Shaping a minibinder against Mycobacterium tuberculosis ribosomal protein bS18B

The surface this binder covers on bS18B, a small ribosomal subunit protein from Mycobacterium tuberculosis, consists mainly of a helix and nearby loops. It is rich in arginine and lysine, with nonpolar side chains scattered among them. All structures and binding outcomes here are computed predictions, not measurements.

Target sequence: MAAKSARKGPTKAKKNLLDSLGVESVDYKDTATLRVFISDRGKIRSRGVTGLTVQQQRQVAQAIKNAREMALLPYPGQDRQRRAALCP

Starting design, a helical minibinder of 87 residues: SNHEEEEEYEEREDRRFLLYEDASYRVEDVFDRNGLDELYDRLFDVMVDGGSIDYFVSILEEGLIRGRDDKELREIVREAIRELRNQ

Co-folded model of the target and the binder:
């Protein structure tokens, strides 16, 4: 089992953003919550910023991908084209 | 029992996800300033879907070709590829 916390750099308390929100999981339709985990440019924040476990990060990344495919969140770099804003 | 094998499988998948995530973030800025946003989107899709390392690396290699005039991009992308292949 070993302390394989391979990502265990500093052991100080990182703020786990999902736990702070009191949410067990994130739905791709809940874009307000998903935006907590993305930057102003629409890129997913790294785990160093989000404090999520790997499994939580995977779930959030999947939800963000689903939201992007449904045009609920912008893709990185496409914000300038504003595909969702230009399409209406 | 298969508990240990299941845990090893999930740990391996988690490690692969972290490798792709780390590589994606390392190339983020250099891809952006070189107009390679669609390549970044493809890296993200592979990270989420759990696609093969070879496919992920092929996207990085395309970025290396298209951004070849950017020395920092070449250094960062080559290092990312090396780390992915070494695991």
């Amino acid at each position: 089992m070993a302390a394989k916390s391979a990502r265990k750099g500093p052991t100080k308390a990182k703020k786990n953003l999902l736990d702070s929100l009191g949410v067990e999981s994130v739905d791709y339709k809940d874009t307000a919550t998903l935006r907590v985990f993305i930057s102003d440019r629409g890129k997913i924040r790294s785990r160093g910023v989000t404090g999520l476990t790997v499994q939580q990060q995977r779930q959030v990344a999947q939800a963000i991908k689903n939201a992007r495919e449904m045009a609920l969140l912008p893709y990185p770099g496409q914000d300038r084209q504003r595909r969702a804003a230009l399409c209406p | 029992s298969n508990h240990e094998e299941e845990e090893e499988y999930e740990e391996r998948e988690d490690r692969r996800f972290l490798l792709y995530e780390d590589a994606s973030y390392r190339v983020e800025d250099v891809f952006d300033r070189n107009g390679l946003d669609e390549l970044y989107d493809r890296l993200f899709d592979v990270m989420v879907d759990g696609g093969s390392i070879d496919y992920f690396v092929s996207i990085l290699e395309e970025g290396l070709i298209r951004g070849r005039d950017d020395k920092e991009l070449r250094e960062i992308v080559r290092e990312a590829i090396r780390e992915l292949r070494n695991q």

Each design is made from, and compared with, the best one so far, which I call the template. Changes always refer to the binder.

For L18E, E21F and D41N, the predicted binding is improved relative to the start, which the model cannot place reliably on the target. On the binder's first helix, Glu18 now forms a salt bridge with target Arg47 and rests against Val54, while Phe21 lies on target Ile44 and Ser46. On the second helix, Asn41 meets target Tyr75. Any of these changes could be responsible, and all carry forward as the template.

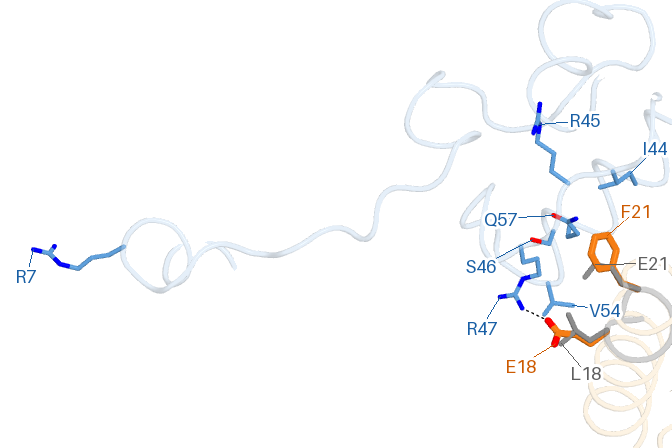
E21F and L18E near target Ile44, Ser46, Arg47 and Val54, with old side chains in gray, new ones in orange and target residues in blue. Here and below, any dashes link polar atoms that lie close in one sampled model; the text goes by what most predictions agree on, which may be fewer bonds.

Per the model, adding E10Q, E28Y and D49S probably does not alter affinity. Binder Glu10 and Asp49 give up their salt bridges to target Arg58 and Lys65, respectively. Tyr28 stays against target Lys43, reaches Pro76 and hydrogen bonds to the backbone of Arg41, while binder Asp32 pairs with target Arg80. Gains may offset losses, and the template stays.

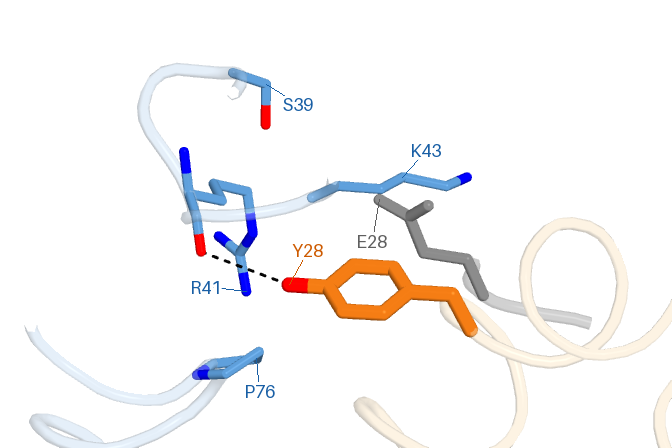
E28Y beside target Arg41, Lys43 and Pro76.

With F21D, E28D and E38D, predicted binding weakens sharply, and no reliable complex remains. Losing the Phe21 ring is a plausible cause, since a short, charged aspartate is a poor cover for target Ile44. However, binder Glu28, which lies against target Lys43, is shortened too, so the blame is uncertain. Binder Glu38 has no lasting contact to lose.

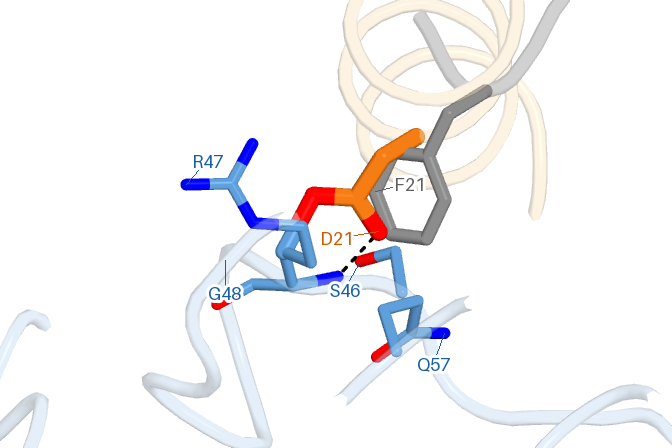
F21D near target Ser46, Arg47 and Gln57, with the old binder laid onto the new pose.

With E28D and Y40E, the design is predicted to rank slightly below the template. Asp28 forms salt bridges with target Arg41 and Lys43, and Glu40 pairs with that lysine instead of covering target Pro76 as the tyrosine does. Further along, binder Glu10 and Asp14 lose their bridges to target Arg58. New charge pairs apparently do not make up for the contacts they displace.

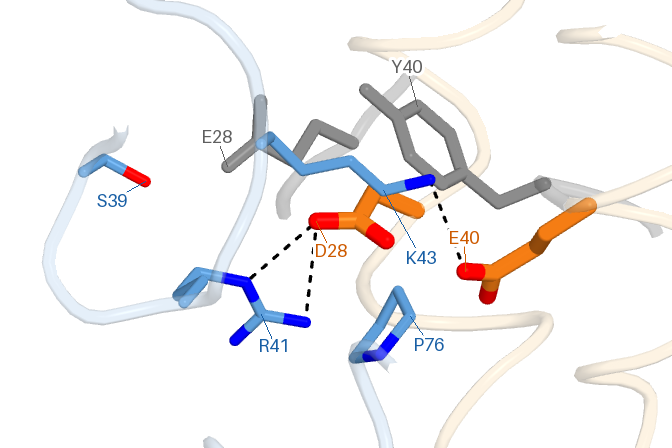
E28D and Y40E with target Arg41, Lys43 and Pro76.

Next is D14L, and binding rises, per the model. Asp14, on the first helix, touches target Val54, hydrogen bonds to Gln55 and forms a salt bridge with Arg58. Leucine simply packs against the same residues, and binder Asp32 gains a bridge to target Arg80. A carboxylate is costly to strip of water, and its polar bonds here may not repay that cost. This design becomes the template.

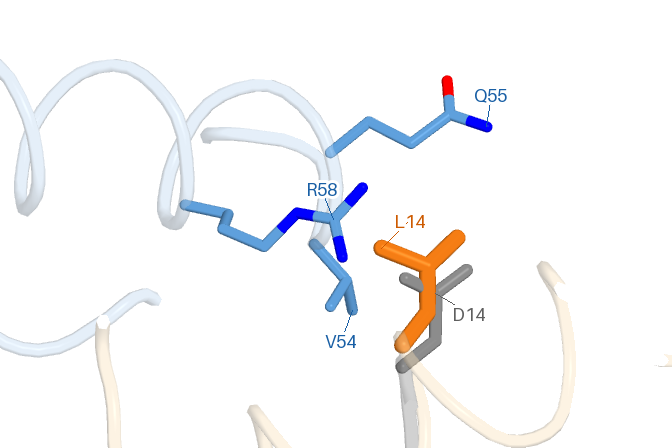
D14L among target Val54, Gln55 and Arg58.

For R16M and Y25N, the computed call is weaker binding than the template. Neither side chain at binder position 16 keeps hold of the target. Tyr25 lies across target Lys43 and Ser46, whereas the smaller asparagine keeps only the lysine. Binder Asp32 also loses its bridge to target Arg41, though other contacts form. The effects of the two changes cannot be separated here.

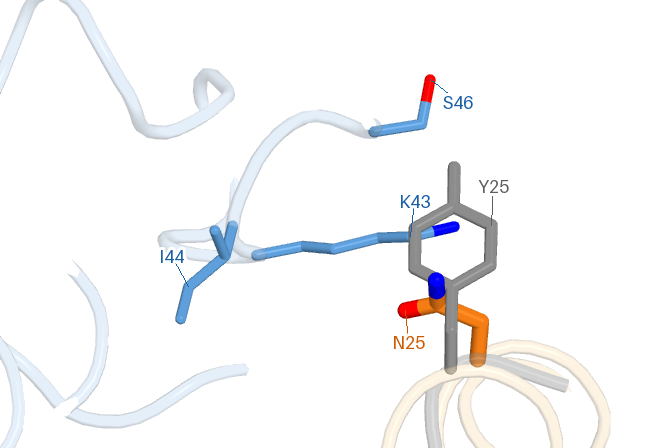
Y25N beside target Lys43, Ile44 and Ser46.

Per the model, Y25N with E28V and N86A probably leaves affinity where it is. Asn25 only grazes target Ile44 and Ser46, Val28 keeps target Lys43 but not Pro76, and binder position 86 is off the interface. Binder Glu10 and Glu13 gain polar contacts with target Gln55 and Arg58, perhaps compensating. The binder's Tyr25 ring seems dispensable in this combination, but the template is kept.

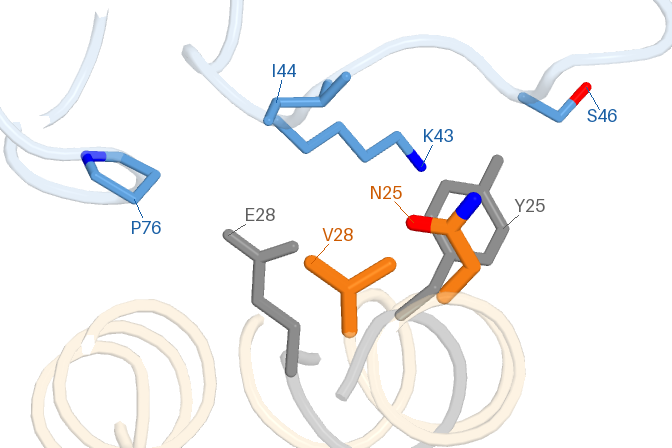
Y25N and E28V near target Lys43, Ile44, Ser46 and Pro76.

With Y9R and Y25N, modelled binding holds steady. Binder position 9 has no regular partner either way, and Asn25 just brushes target Lys43 and Ile44. The bridge from binder Asp32 to target Arg41 disappears again, so that loss alone does not explain the weaker R16M design. Neither change is kept.

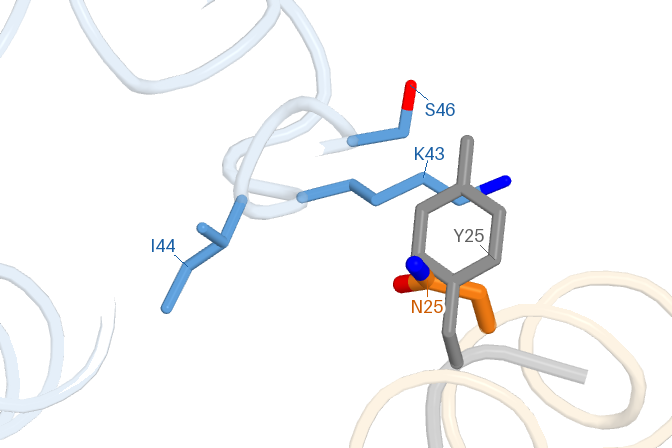
Y25N with target Lys43, Ile44 and Ser46.

With L14W and V48F, the design is expected to rank far below the template, and the model no longer settles on a placement. Both original residues pack against the target helix: Leu14 on Val54, Gln55 and Arg58, and Val48, from the binder's second helix, on Ala61, Gln62 and Lys65. A bulky ring probably does not fit at one or both sites.

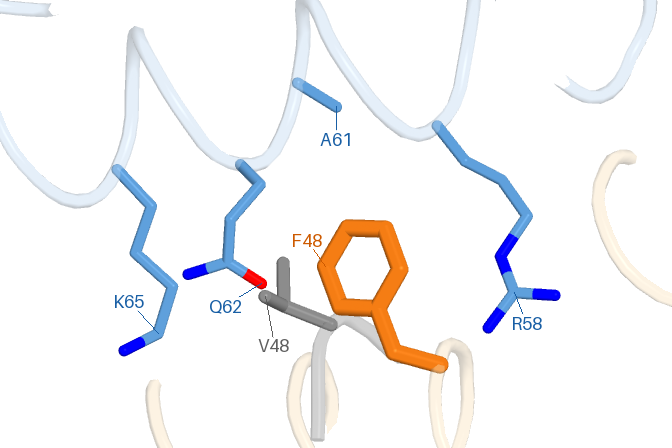
V48F facing target Arg58, Ala61, Gln62 and Lys65.

Try R15K, N41D and G63A, and predicted binding drops, again without a dependable complex. Binder Arg15 and Gly63 make no persistent target contact, and Asn41 only skims target Tyr75, so the contacts explain little. The starting design also has Asp41 and also cannot be placed, which casts suspicion on that residue without isolating it.

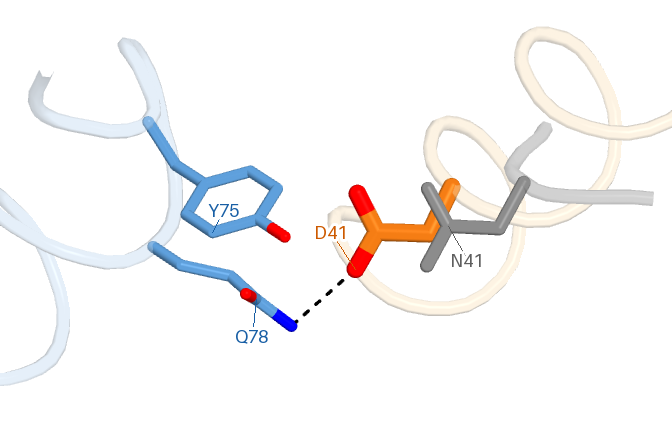
N41D near target Tyr75 and Gln78.

For E18A and S24L, the model's call is improved binding. Ala18 gives up the salt bridge to target Arg47 but still touches Val54, and binder Asp45 comes to rest on target Lys65. Position 24 does not engage the target before or after. Alanine and leucine both favor helices, so they may steady the binder's first helix. Both changes enter the template.

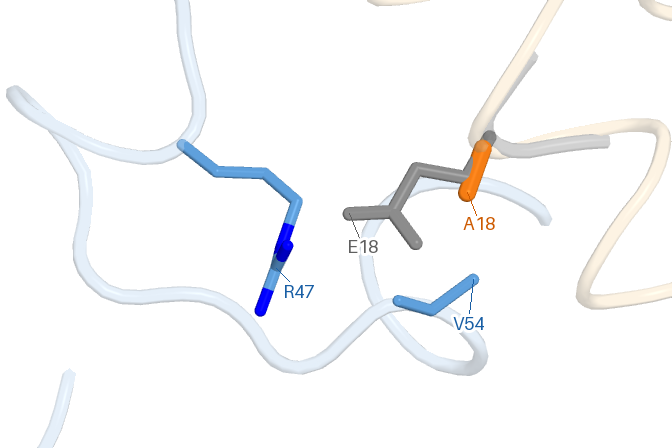
E18A beside target Arg47 and Val54.

Per the model, H3N probably has no effect on affinity. Near the binder's N terminus, neither histidine nor asparagine holds onto the target. Contacts shift a little elsewhere, with binder Asn41 settling on target Tyr75 and Pro76 and binder Ala18 leaving target Val54. The template is unchanged.

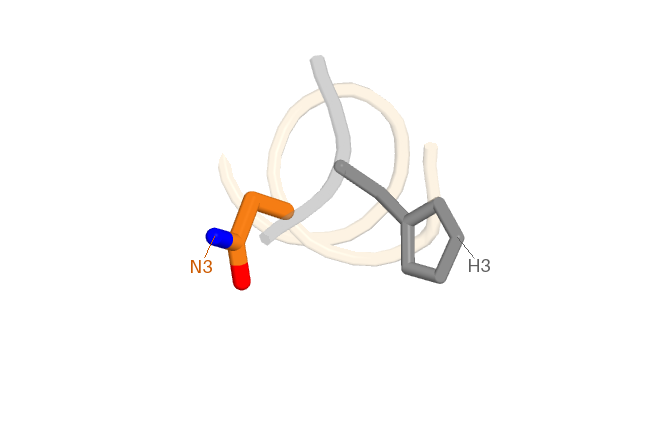
H3N, with no target residue close enough to draw.

With E28D and V48M, predicted binding weakens greatly. Asp28 gains salt bridges to target Arg41 and Lys43, and Met48 touches the same target residues as valine. Its neighbors on the second helix suffer, however: Phe44 loses target Ile64, and Asp45 and Asp49 lose their packing and salt bridge with target Lys65. The longer methionine may prop the helices apart, although E28D could share the blame.

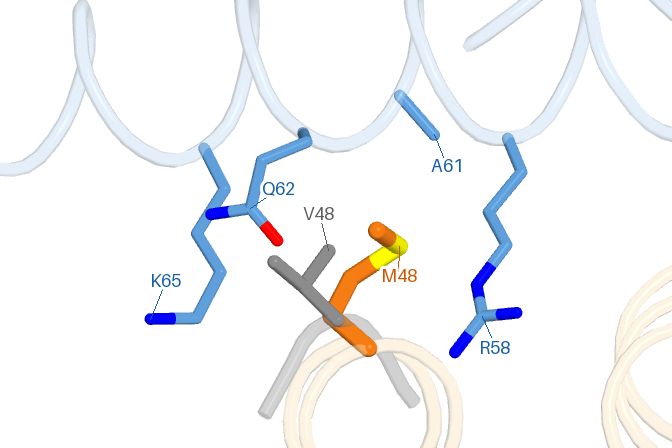
V48M facing target Arg58, Ala61, Gln62 and Lys65.

With A18E alone, the design probably ranks below the template in predicted binding, though the call is uncertain. Glu18 regains the salt bridge to target Arg47 and loses contact with Val54. This suggests that alanine contributes to the earlier gain alongside S24L, and that the bridge is worth less than it looks.

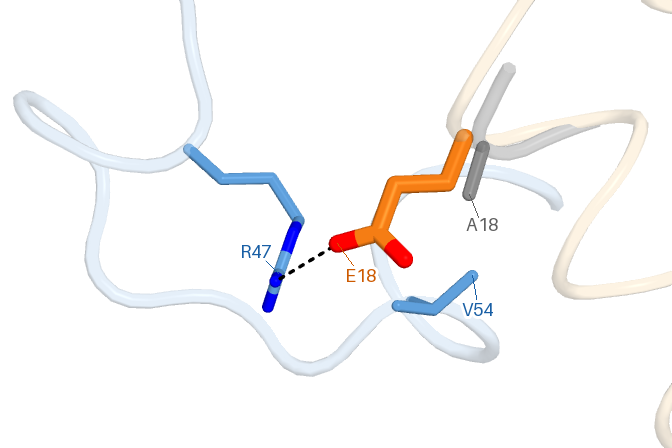
A18E beside target Arg47 and Val54.

Next is N41L, and binding probably drops, per the model. In this template, Asn41 hydrogen bonds to the backbone of target Pro76. Leucine packs on target Tyr75 and Pro76 but cannot make that bond, and binder Asp45 slips off target Lys65. A neutral amide may suit this loop better than a hydrocarbon does.

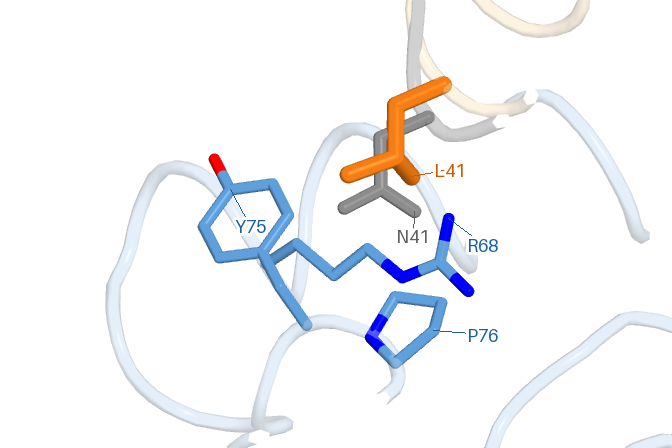
N41L near target Arg68, Tyr75 and Pro76.

For S1N and L14N, computed binding is unchanged relative to the template. Binder position 1 stays out of the interface. Asn14 keeps leucine's contacts with target Val54 and Gln55 and adds a hydrogen bond to Arg58. The benefit of D14L may therefore owe more to removing the charge than to adding hydrophobic surface. The template keeps Ser1 and Leu14.

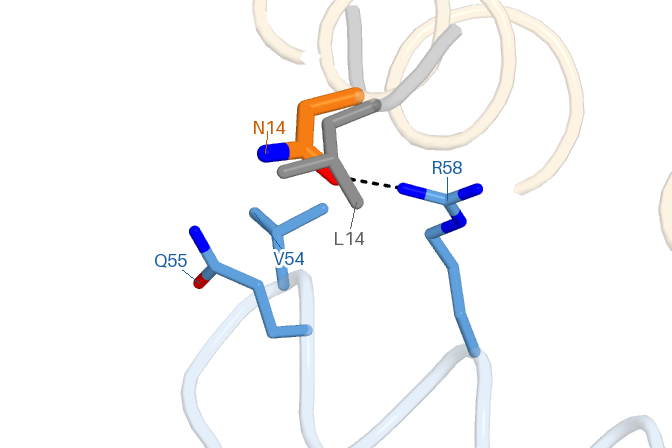
L14N among target Val54, Gln55 and Arg58.

Per the model, F21L with Y25N probably boosts affinity. Phe21 lies on target Ile44, Ser46 and Gln57, whereas Leu21 sits against Arg47 and Gln57. Asn25 keeps contact with target Ser46 and now hydrogen bonds to the backbone of Ile44. No earlier Y25N design makes that bond, so the smaller leucine may let asparagine approach the loop, although the template has also changed since then. Both changes carry forward.

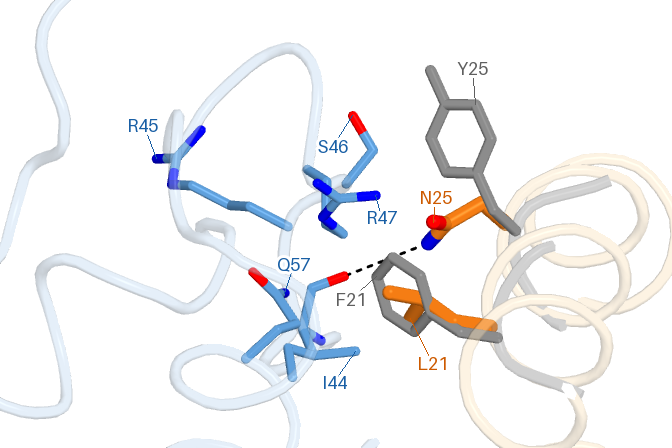
F21L and Y25N with target Ile44, Ser46, Arg47 and Gln57.

With A18E and E28V, modelled binding weakens. Glu18 again pairs with target Arg47, this time keeping Val54. Val28 touches target Lys43 but lacks the backbone hydrogen bond that Glu28 has with it, and binder Asn25 comes off target Ser46. Either change could be at fault, but the result agrees with the likely cost of A18E alone.

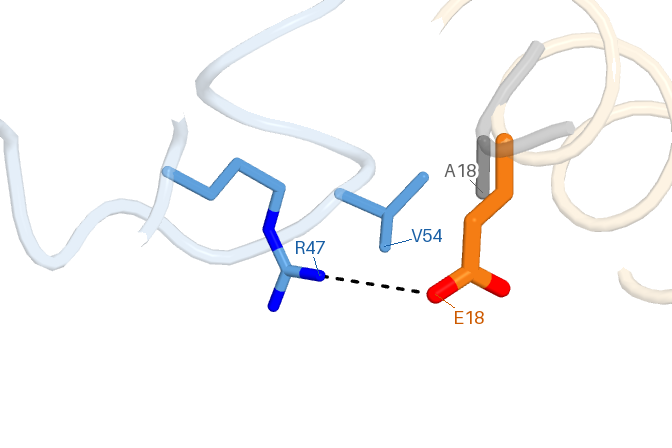
A18E with target Arg47 and Val54.

The best design overall is the one that adds F21L and Y25N, and it is predicted to bind far better than the start, in a confidently modelled complex. Its net changes are D14L, L18A, E21L, S24L, Y25N and D41N.

Final sequence: SNHEEEEEYEERELRRFALYLDALNRVEDVFDRNGLDELYNRLFDVMVDGGSIDYFVSILEEGLIRGRDDKELREIVREAIRELRNQ

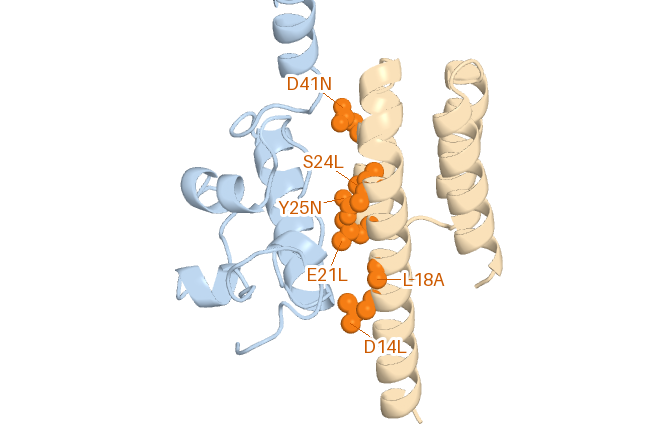
The whole final complex, with the target in pale blue, the binder in pale orange and side chains that differ from the start as orange spheres.

The predictions favor a binder that lays uncharged side chains along the target helix. From the binder's first helix, Leu14 and Ala18 cover target Val54, Phe17 lies on target Gln57, Arg58 and Ala61, and Leu21 meets target Arg47 and Gln57. Asparagine also seems acceptable at position 14. From the second helix, Phe44 and a compact Val48 cover the patch around target Ala61 and Lys65, while Tyr40 rests on target Lys43 and Pro76. Binder Phe17 and Phe44 are never varied, so their importance is inferred from contacts alone.

At the target's loops, the predictions favor hydrogen bonding from binder Asn25, in company with Leu21, and from Glu28, and probably a neutral amide at position 41. Acids surround the packed center: binder Glu10 pairs with target Arg58, Asp32 with target Arg41 and Arg80, Asp37 with target Arg80, and Asp49 with target Lys65.

The predictions lean against acids at binder positions 14 and 18, even though both can form salt bridges. On evidence from combined changes only, they also disfavor aspartate at 21, 28 or 41, glutamate at 40, tryptophan at 14, and larger side chains such as methionine or phenylalanine at 48.